Interviewer: The target is the DUF3263 domain-containing protein from Galactobacter valiniphilus.

Target sequence: METGEEPVAEARDTPLTPTEQKMLRLESRPFKYAGAKQEAIRALLNLSSAVYYQRLNRLIDSEAAEAFDPQLVRRLRASRPAPLAASSTPVRRSLPGPDTEHEES

Starting minibinder: MSEEEFEGLTIEEKMIVIMFNIYLKKYIEYLERKRGEPFSEEEKAEIKEKAAWNFFFYYNRIMRQ

Modelled complex:
Amino acid sequence: METGEEPVAEARDTPLTPTEQKMLRLESRPFKYAGAKQEAIRALLNLSSAVYYQRLNRLIDSEAAEAFDPQLVRRLRASRPAPLAASSTPVRRSLPGPDTEHEES
Amino acid sequence: MSEEEFEGLTIEEKMIVIMFNIYLKKYIEYLERKRGEPFSEEEKAEIKEKAAWNFFFYYNRIMRQ
């Protein structure tokens, strides 16, 4: 065991919990409507949106999440406010819009 | 809001979620007042999603380092 190494939330050997995996899968699927996404979060995870996004924000900083889906995690990290993100509104078009996605499930 | 939704959160995290939800409700009411008409349920869901995303990113990055 590496003593003196901070076990940074088990950055390397930490498997994602089933909830965390479902969160990443939900994020990888586009939703045309935020309401539909919030219903899916409630139905699949039994979480409110507030709790979901609190946990998601923490999750995407982990190496386990990046290993699970690096493109997704990179996109999610880029959608967060940066300390100096152009000193403009950090609010981007976080919704991809109807022409980007079509929900099949 | 059910208490089961807060399982796995620390007491501080529960309080912040509660405060966020109170703030969000007042924020939506303010925006509706400026707009002059109510938002649809989907519009409220969009506002909630964006606000939660930004709020908890800020909290996690600054407060919990």

Designer: All structures and outcomes here are computed predictions, plausible but unconfirmed by measurement.

Interviewer: What does the first step, E5Q/R61F in the binder, do?

Designer: The predicted effect is neutral, so the starting design remains the running best. In helix 1, Q5 keeps the glutamate's contact with target S48 and adds R42 and L47. In helix 3, F61 gives up the arginine's faint contact with target P83.

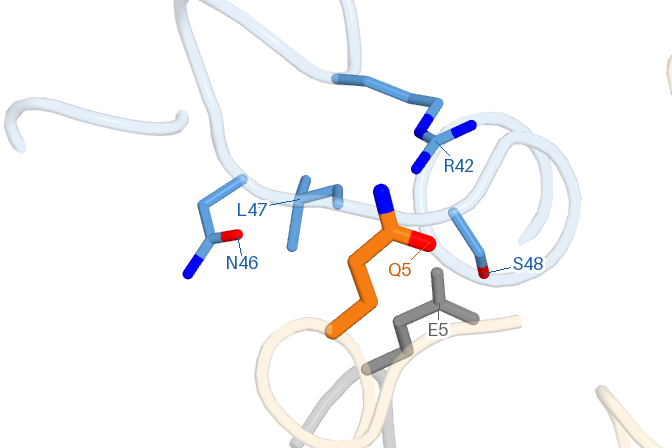
E5Q beside target R42, L47 and S48, with the old side chain gray, the new one orange and target residues blue. Here and below, any dashes link polar atoms that lie close in one sampled model; the description keeps to bonds found in a majority of the models.

Interviewer: What about W53I/F57Q, in helix 3?

Designer: It underperforms badly in silico. Binder W53 originally lies against target Y53, L56, N57, I60 and R80, and binder F57 against target R80 and P81. With both rings gone, the binder has no reliable placement, suggesting that one or both anchor it.

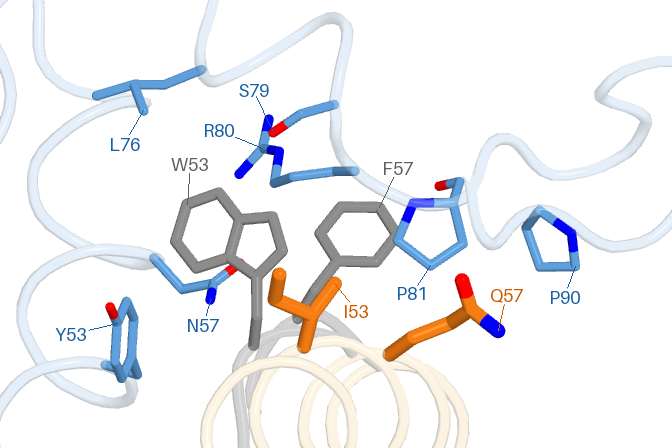
W53I/F57Q overlaid on the earlier pose, near target Y53, N57, R80 and P81.

Interviewer: And W53F/F57Y, which keeps both positions aromatic?

Designer: The predicted effect is negative. Again the old contacts give way to an uncertain pose. Phenylalanine may be too small to stand in for tryptophan, though that substitution isn't isolated.

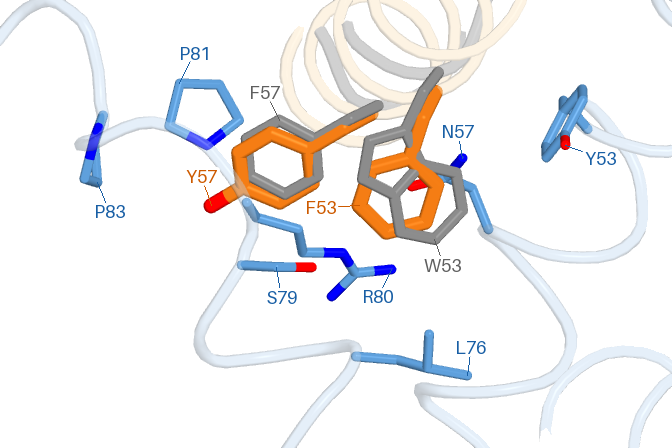
W53F/F57Y with target Y53, N57, R80 and P81.

Interviewer: How does A45S/W53N/N54W fare, along the same helix?

Designer: It underperforms in silico. Beforehand, binder A45 touches target A34 and hydrogen-bonds through its backbone to Q38, while binder N54 meets target P81. The variant cannot be placed with confidence, so a tryptophan next door apparently doesn't replace W53.

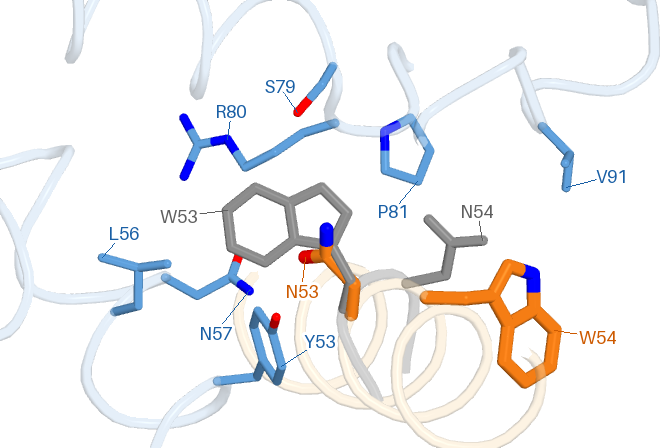
W53N/N54W overlaid on the earlier pose, near target Y53, L56, R80 and P81.

Interviewer: What happens with V17E/N54D/F57Y?

Designer: It outperforms the start in silico and becomes the running best. In helix 2, V17 only grazes target A50 and V51, whereas E17 hydrogen-bonds to target S48. Binder D54 still meets target P81, and Y57 preserves the ring's packing against target R80 and P81. The new bond may help, but the credit can't be divided.

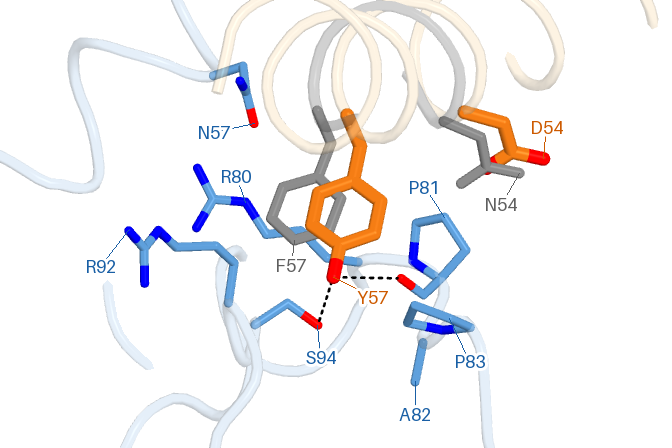
F57Y/N54D with target N57, R80, P81 and P83.

Interviewer: And adding L9F/F56T?

Designer: The predicted effect is strongly positive, and both carry forward. In the binder's loop, F9 keeps leucine's contact with target V51 and also reaches L47. In helix 3, T56 loses phenylalanine's contact with target A50, stays against Y53 and Q54, and hydrogen-bonds to N57. Plausibly, the larger ring suits the hydrophobic patch and the hydroxyl suits the polar one, though neither is tested alone.

Elsewhere, binder E12 gains a salt bridge to target R58, binder E5 loses one to target R42, and binder E49 trades its bridge to target K37 for a hydrogen bond to Q38.

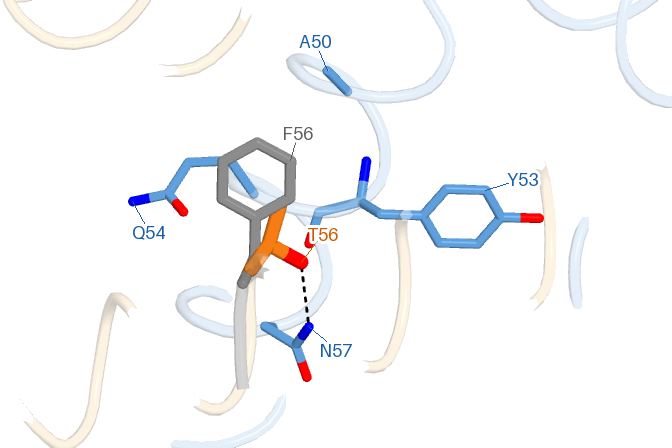
F56T among target A50, Y53, Q54 and N57.

Interviewer: What does F6K/R64A do?

Designer: It outperforms the running best in silico and takes its place. Neither position, in helices 1 and 3, holds a lasting target contact before or after. Binder N60 gains a hydrogen bond to the backbone of target Q54, while binder E17 and E49 lose hydrogen bonds. The contacts don't readily explain the gain.

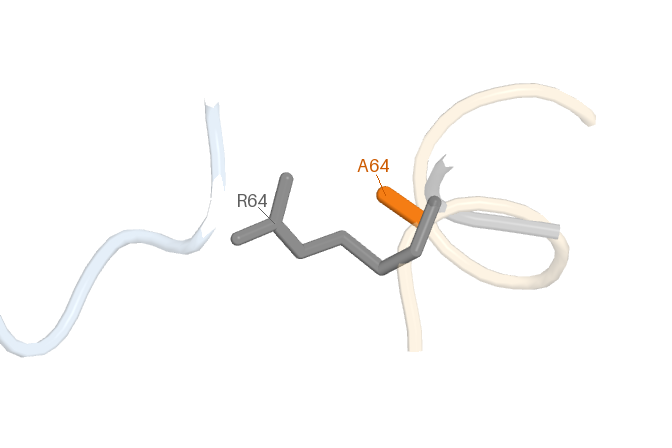
R64A, with no target residue close enough to draw.

Interviewer: How about E5M/K50R?

Designer: The prediction is essentially unchanged, so neither is kept. Position 5 is off the target with either side chain, and in helix 3, R50 merely brushes target S79, R80 and P81, where lysine makes no consistent contact.

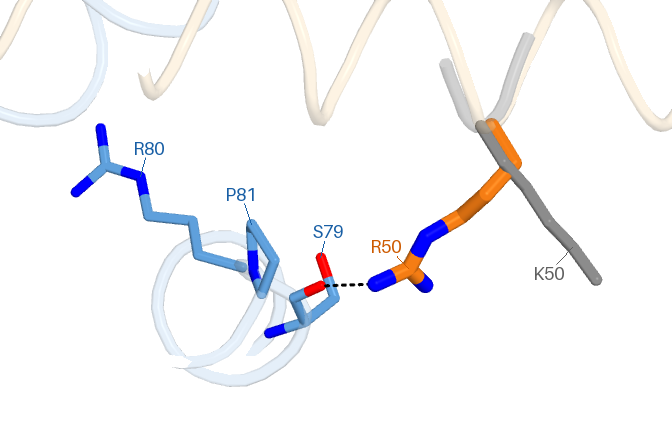
K50R near target S79, R80 and P81.

Interviewer: And E29K/I62L?

Designer: This step ties in silico, and the running best stands. These positions, in helices 2 and 3, don't engage the target in either version, which may be why even a charge reversal is tolerated.

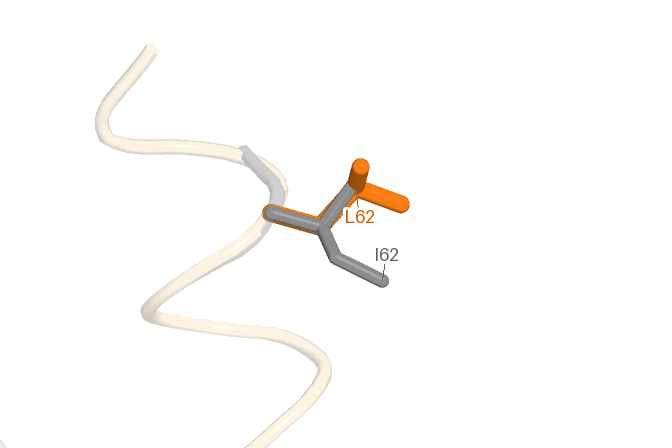
I62L, with the old binder overlaid on the new pose and no target residue nearby.

Interviewer: What comes of I16V/E49D?

Designer: The predicted effect is neutral, and the pair is dropped. In helix 2, valine touches target Q54 as isoleucine does. In helix 3, the shorter D49 keeps its packing and hydrogen bond with target Y53 but bonds to Q38 in place of the K37 salt bridge, which is present again in the running best. Binder E17 also bonds to target S48, and binder K50 meets target L95 and P96, without net benefit.

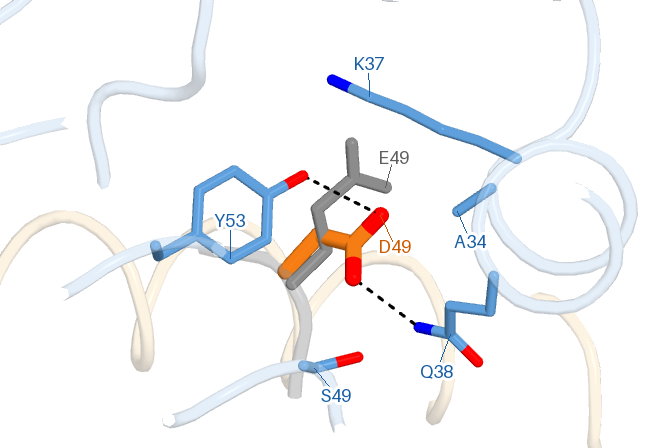
E49D with target K37, Q38 and Y53.

Interviewer: What about I16T/E17N/D54Y?

Designer: It underperforms by a wide margin in silico. T16 adds a hydrogen bond to target Q54, N17 turns a faint contact with target S48 into another, and Y54 extends beyond target P81 to P96, G97 and P98. But the binder shifts, and its W53 stops packing against target N57 and I60. Disturbing that anchor may cost more than the additions supply.

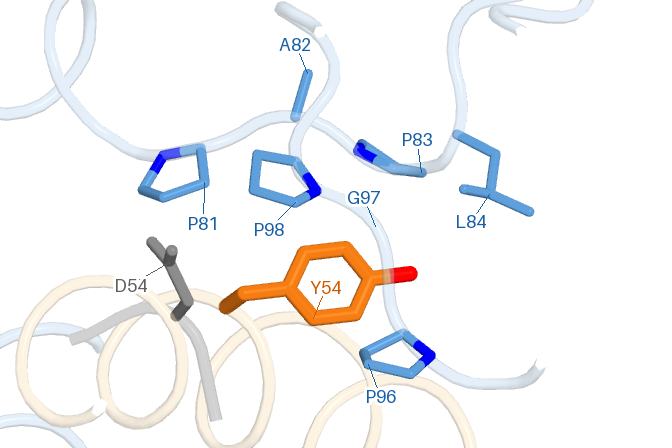
D54Y with target P81, P96, G97 and P98.

Interviewer: And I16V/I28L, both in helix 2?

Designer: It comes out level in silico and isn't retained. V16 again preserves the contact with target Q54, and position 28 stays clear of the target. Binder E17 gains contacts with target S48 and A50, to no evident advantage.

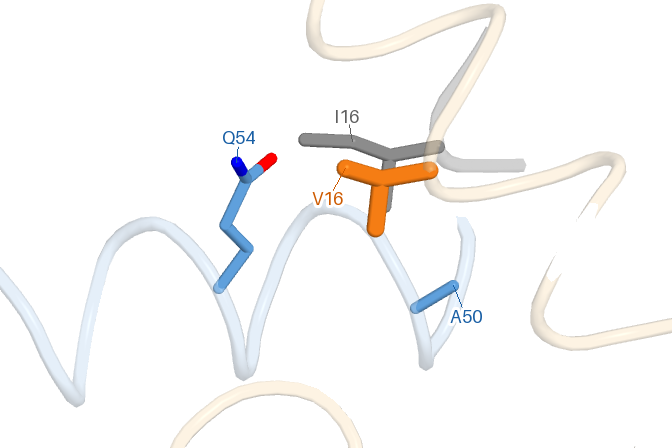
I16V beside target A50 and Q54.

Interviewer: How does I16Y/E42K/W53M do?

Designer: The predicted effect is strongly negative. In the running best, binder W53 spans target Y53, L56, N57, I60, L76 and R80, with hydrogen bonds to N57 and S79. Methionine retains only target Y53. The pose moves, and binder T56 loses its hydrogen bonds. Y16 adds target A50, and K42, like the glutamate, touches target Y33. Losing the broad indole ring is the likeliest cause, although three substitutions come together.

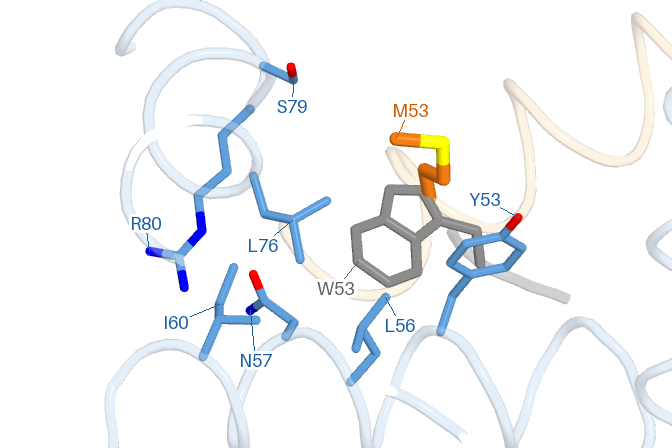
W53M among target Y53, L56, N57, I60, L76, S79 and R80.

Interviewer: What about E12D/I62H/A64L?

Designer: That underperforms in silico. Positions 12 and 62 have no stable target contact in either design, L64 newly skims target R58, and binder E17 bonds to target S48. These contacts leave the decline unexplained.

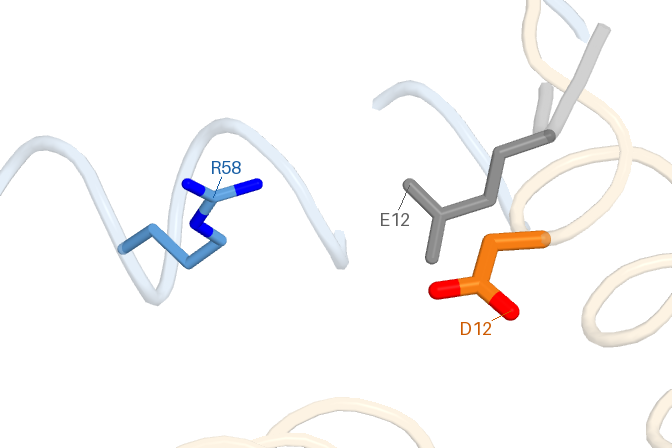
E12D near target R58.

Interviewer: And E5M/N21E?

Designer: There is no appreciable predicted change, so the running best stays. Both positions, in helices 1 and 2, remain outside the interface. The bond from binder E17 to target S48 returns, again without improvement.

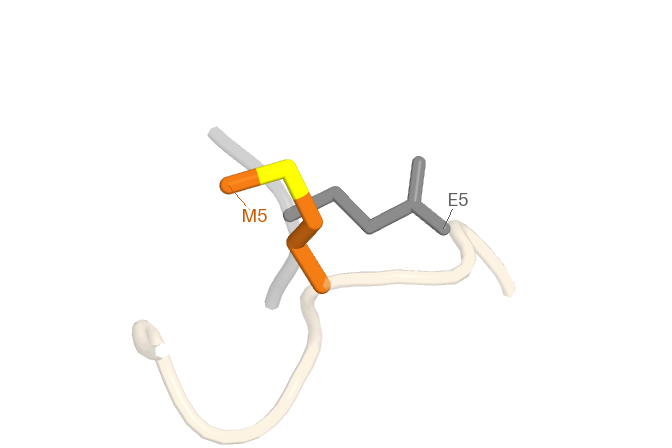
E5M, with no target residue within drawing range.

Interviewer: What does F20Y/Y58R do?

Designer: In silico, it underperforms severely. Either ring at position 20 in helix 2 rests on target A50. In helix 3, however, Y58 lies along target P81, A82, P83 and L84 and hydrogen-bonds to the A82 backbone, whereas arginine scarcely reaches P81, and the binder shifts. Aromatic rings stack well against prolines, so losing this one probably matters most, though F20Y could contribute.

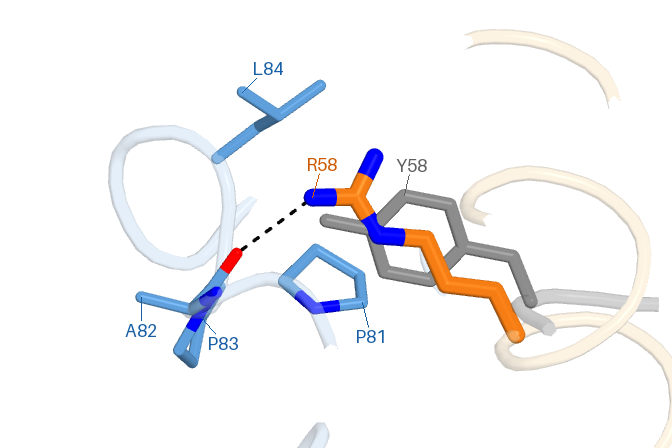
Y58R alongside target P81, A82, P83 and L84.

Interviewer: And A52F/R61I, in helix 3?

Designer: The predicted effect is large and negative. Binder A52 sits against target S49 and Y53, and phenylalanine also reaches A50. Meanwhile binder F20 loses target A50, and binder N60 loses a hydrogen bond to target Q54. I61 gives up only glancing contacts with target P83 and L84, so crowding at position 52 is a reasonable but unproven explanation.

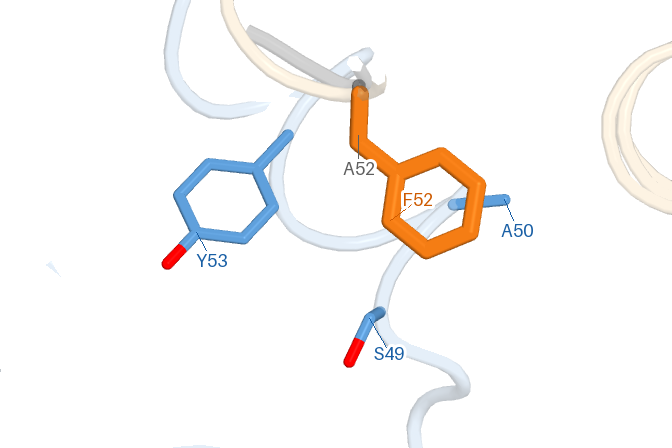
A52F with target S49, A50 and Y53.

Interviewer: Which design is best overall?

Designer: The one carrying F6K/L9F/V17E/N54D/F56T/F57Y/R64A, which far outperforms the start in silico and has a confidently predicted interface.

Final sequence: MSEEEKEGFTIEEKMIEIMFNIYLKKYIEYLERKRGEPFSEEEKAEIKEKAAWDFTYYYNRIMAQ

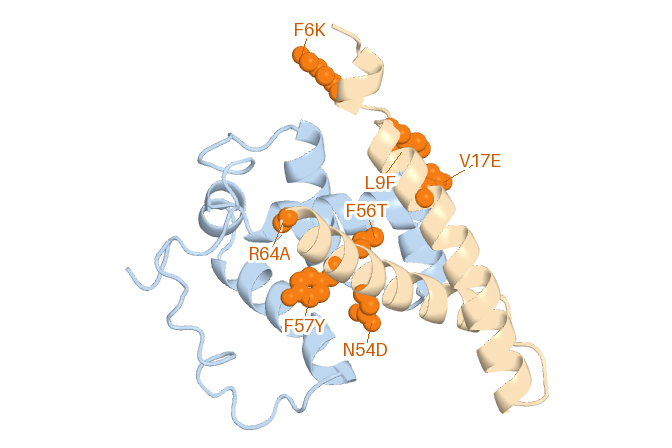
The final complex, with the target pale blue, the binder pale orange and side chains that differ from the start as orange spheres.

Interviewer: What does this target want from a binder?

Designer: The predictions favor an interface carried by helix 3. Tryptophan at binder position 53 covers the patch around target Y53, L56 and I60, while aromatic rings at 57 and 58 lie along target R80 to L84. Around them, the favored binder has a small residue at 52, an acid at 49 bonding to target Y53, and polar T56 and N60 bonding to target N57 and Q54. Outside that helix, hydrophobic F9, I16 and F20 cover target L47, V51, Q54 and A50, and binder E13 pairs with target R55.

The predictions disfavor every variant that replaces W53 or Y58 or enlarges A52, although each also carries other substitutions. Extra contacts at the edges appear to be a poor trade when they displace this central packing.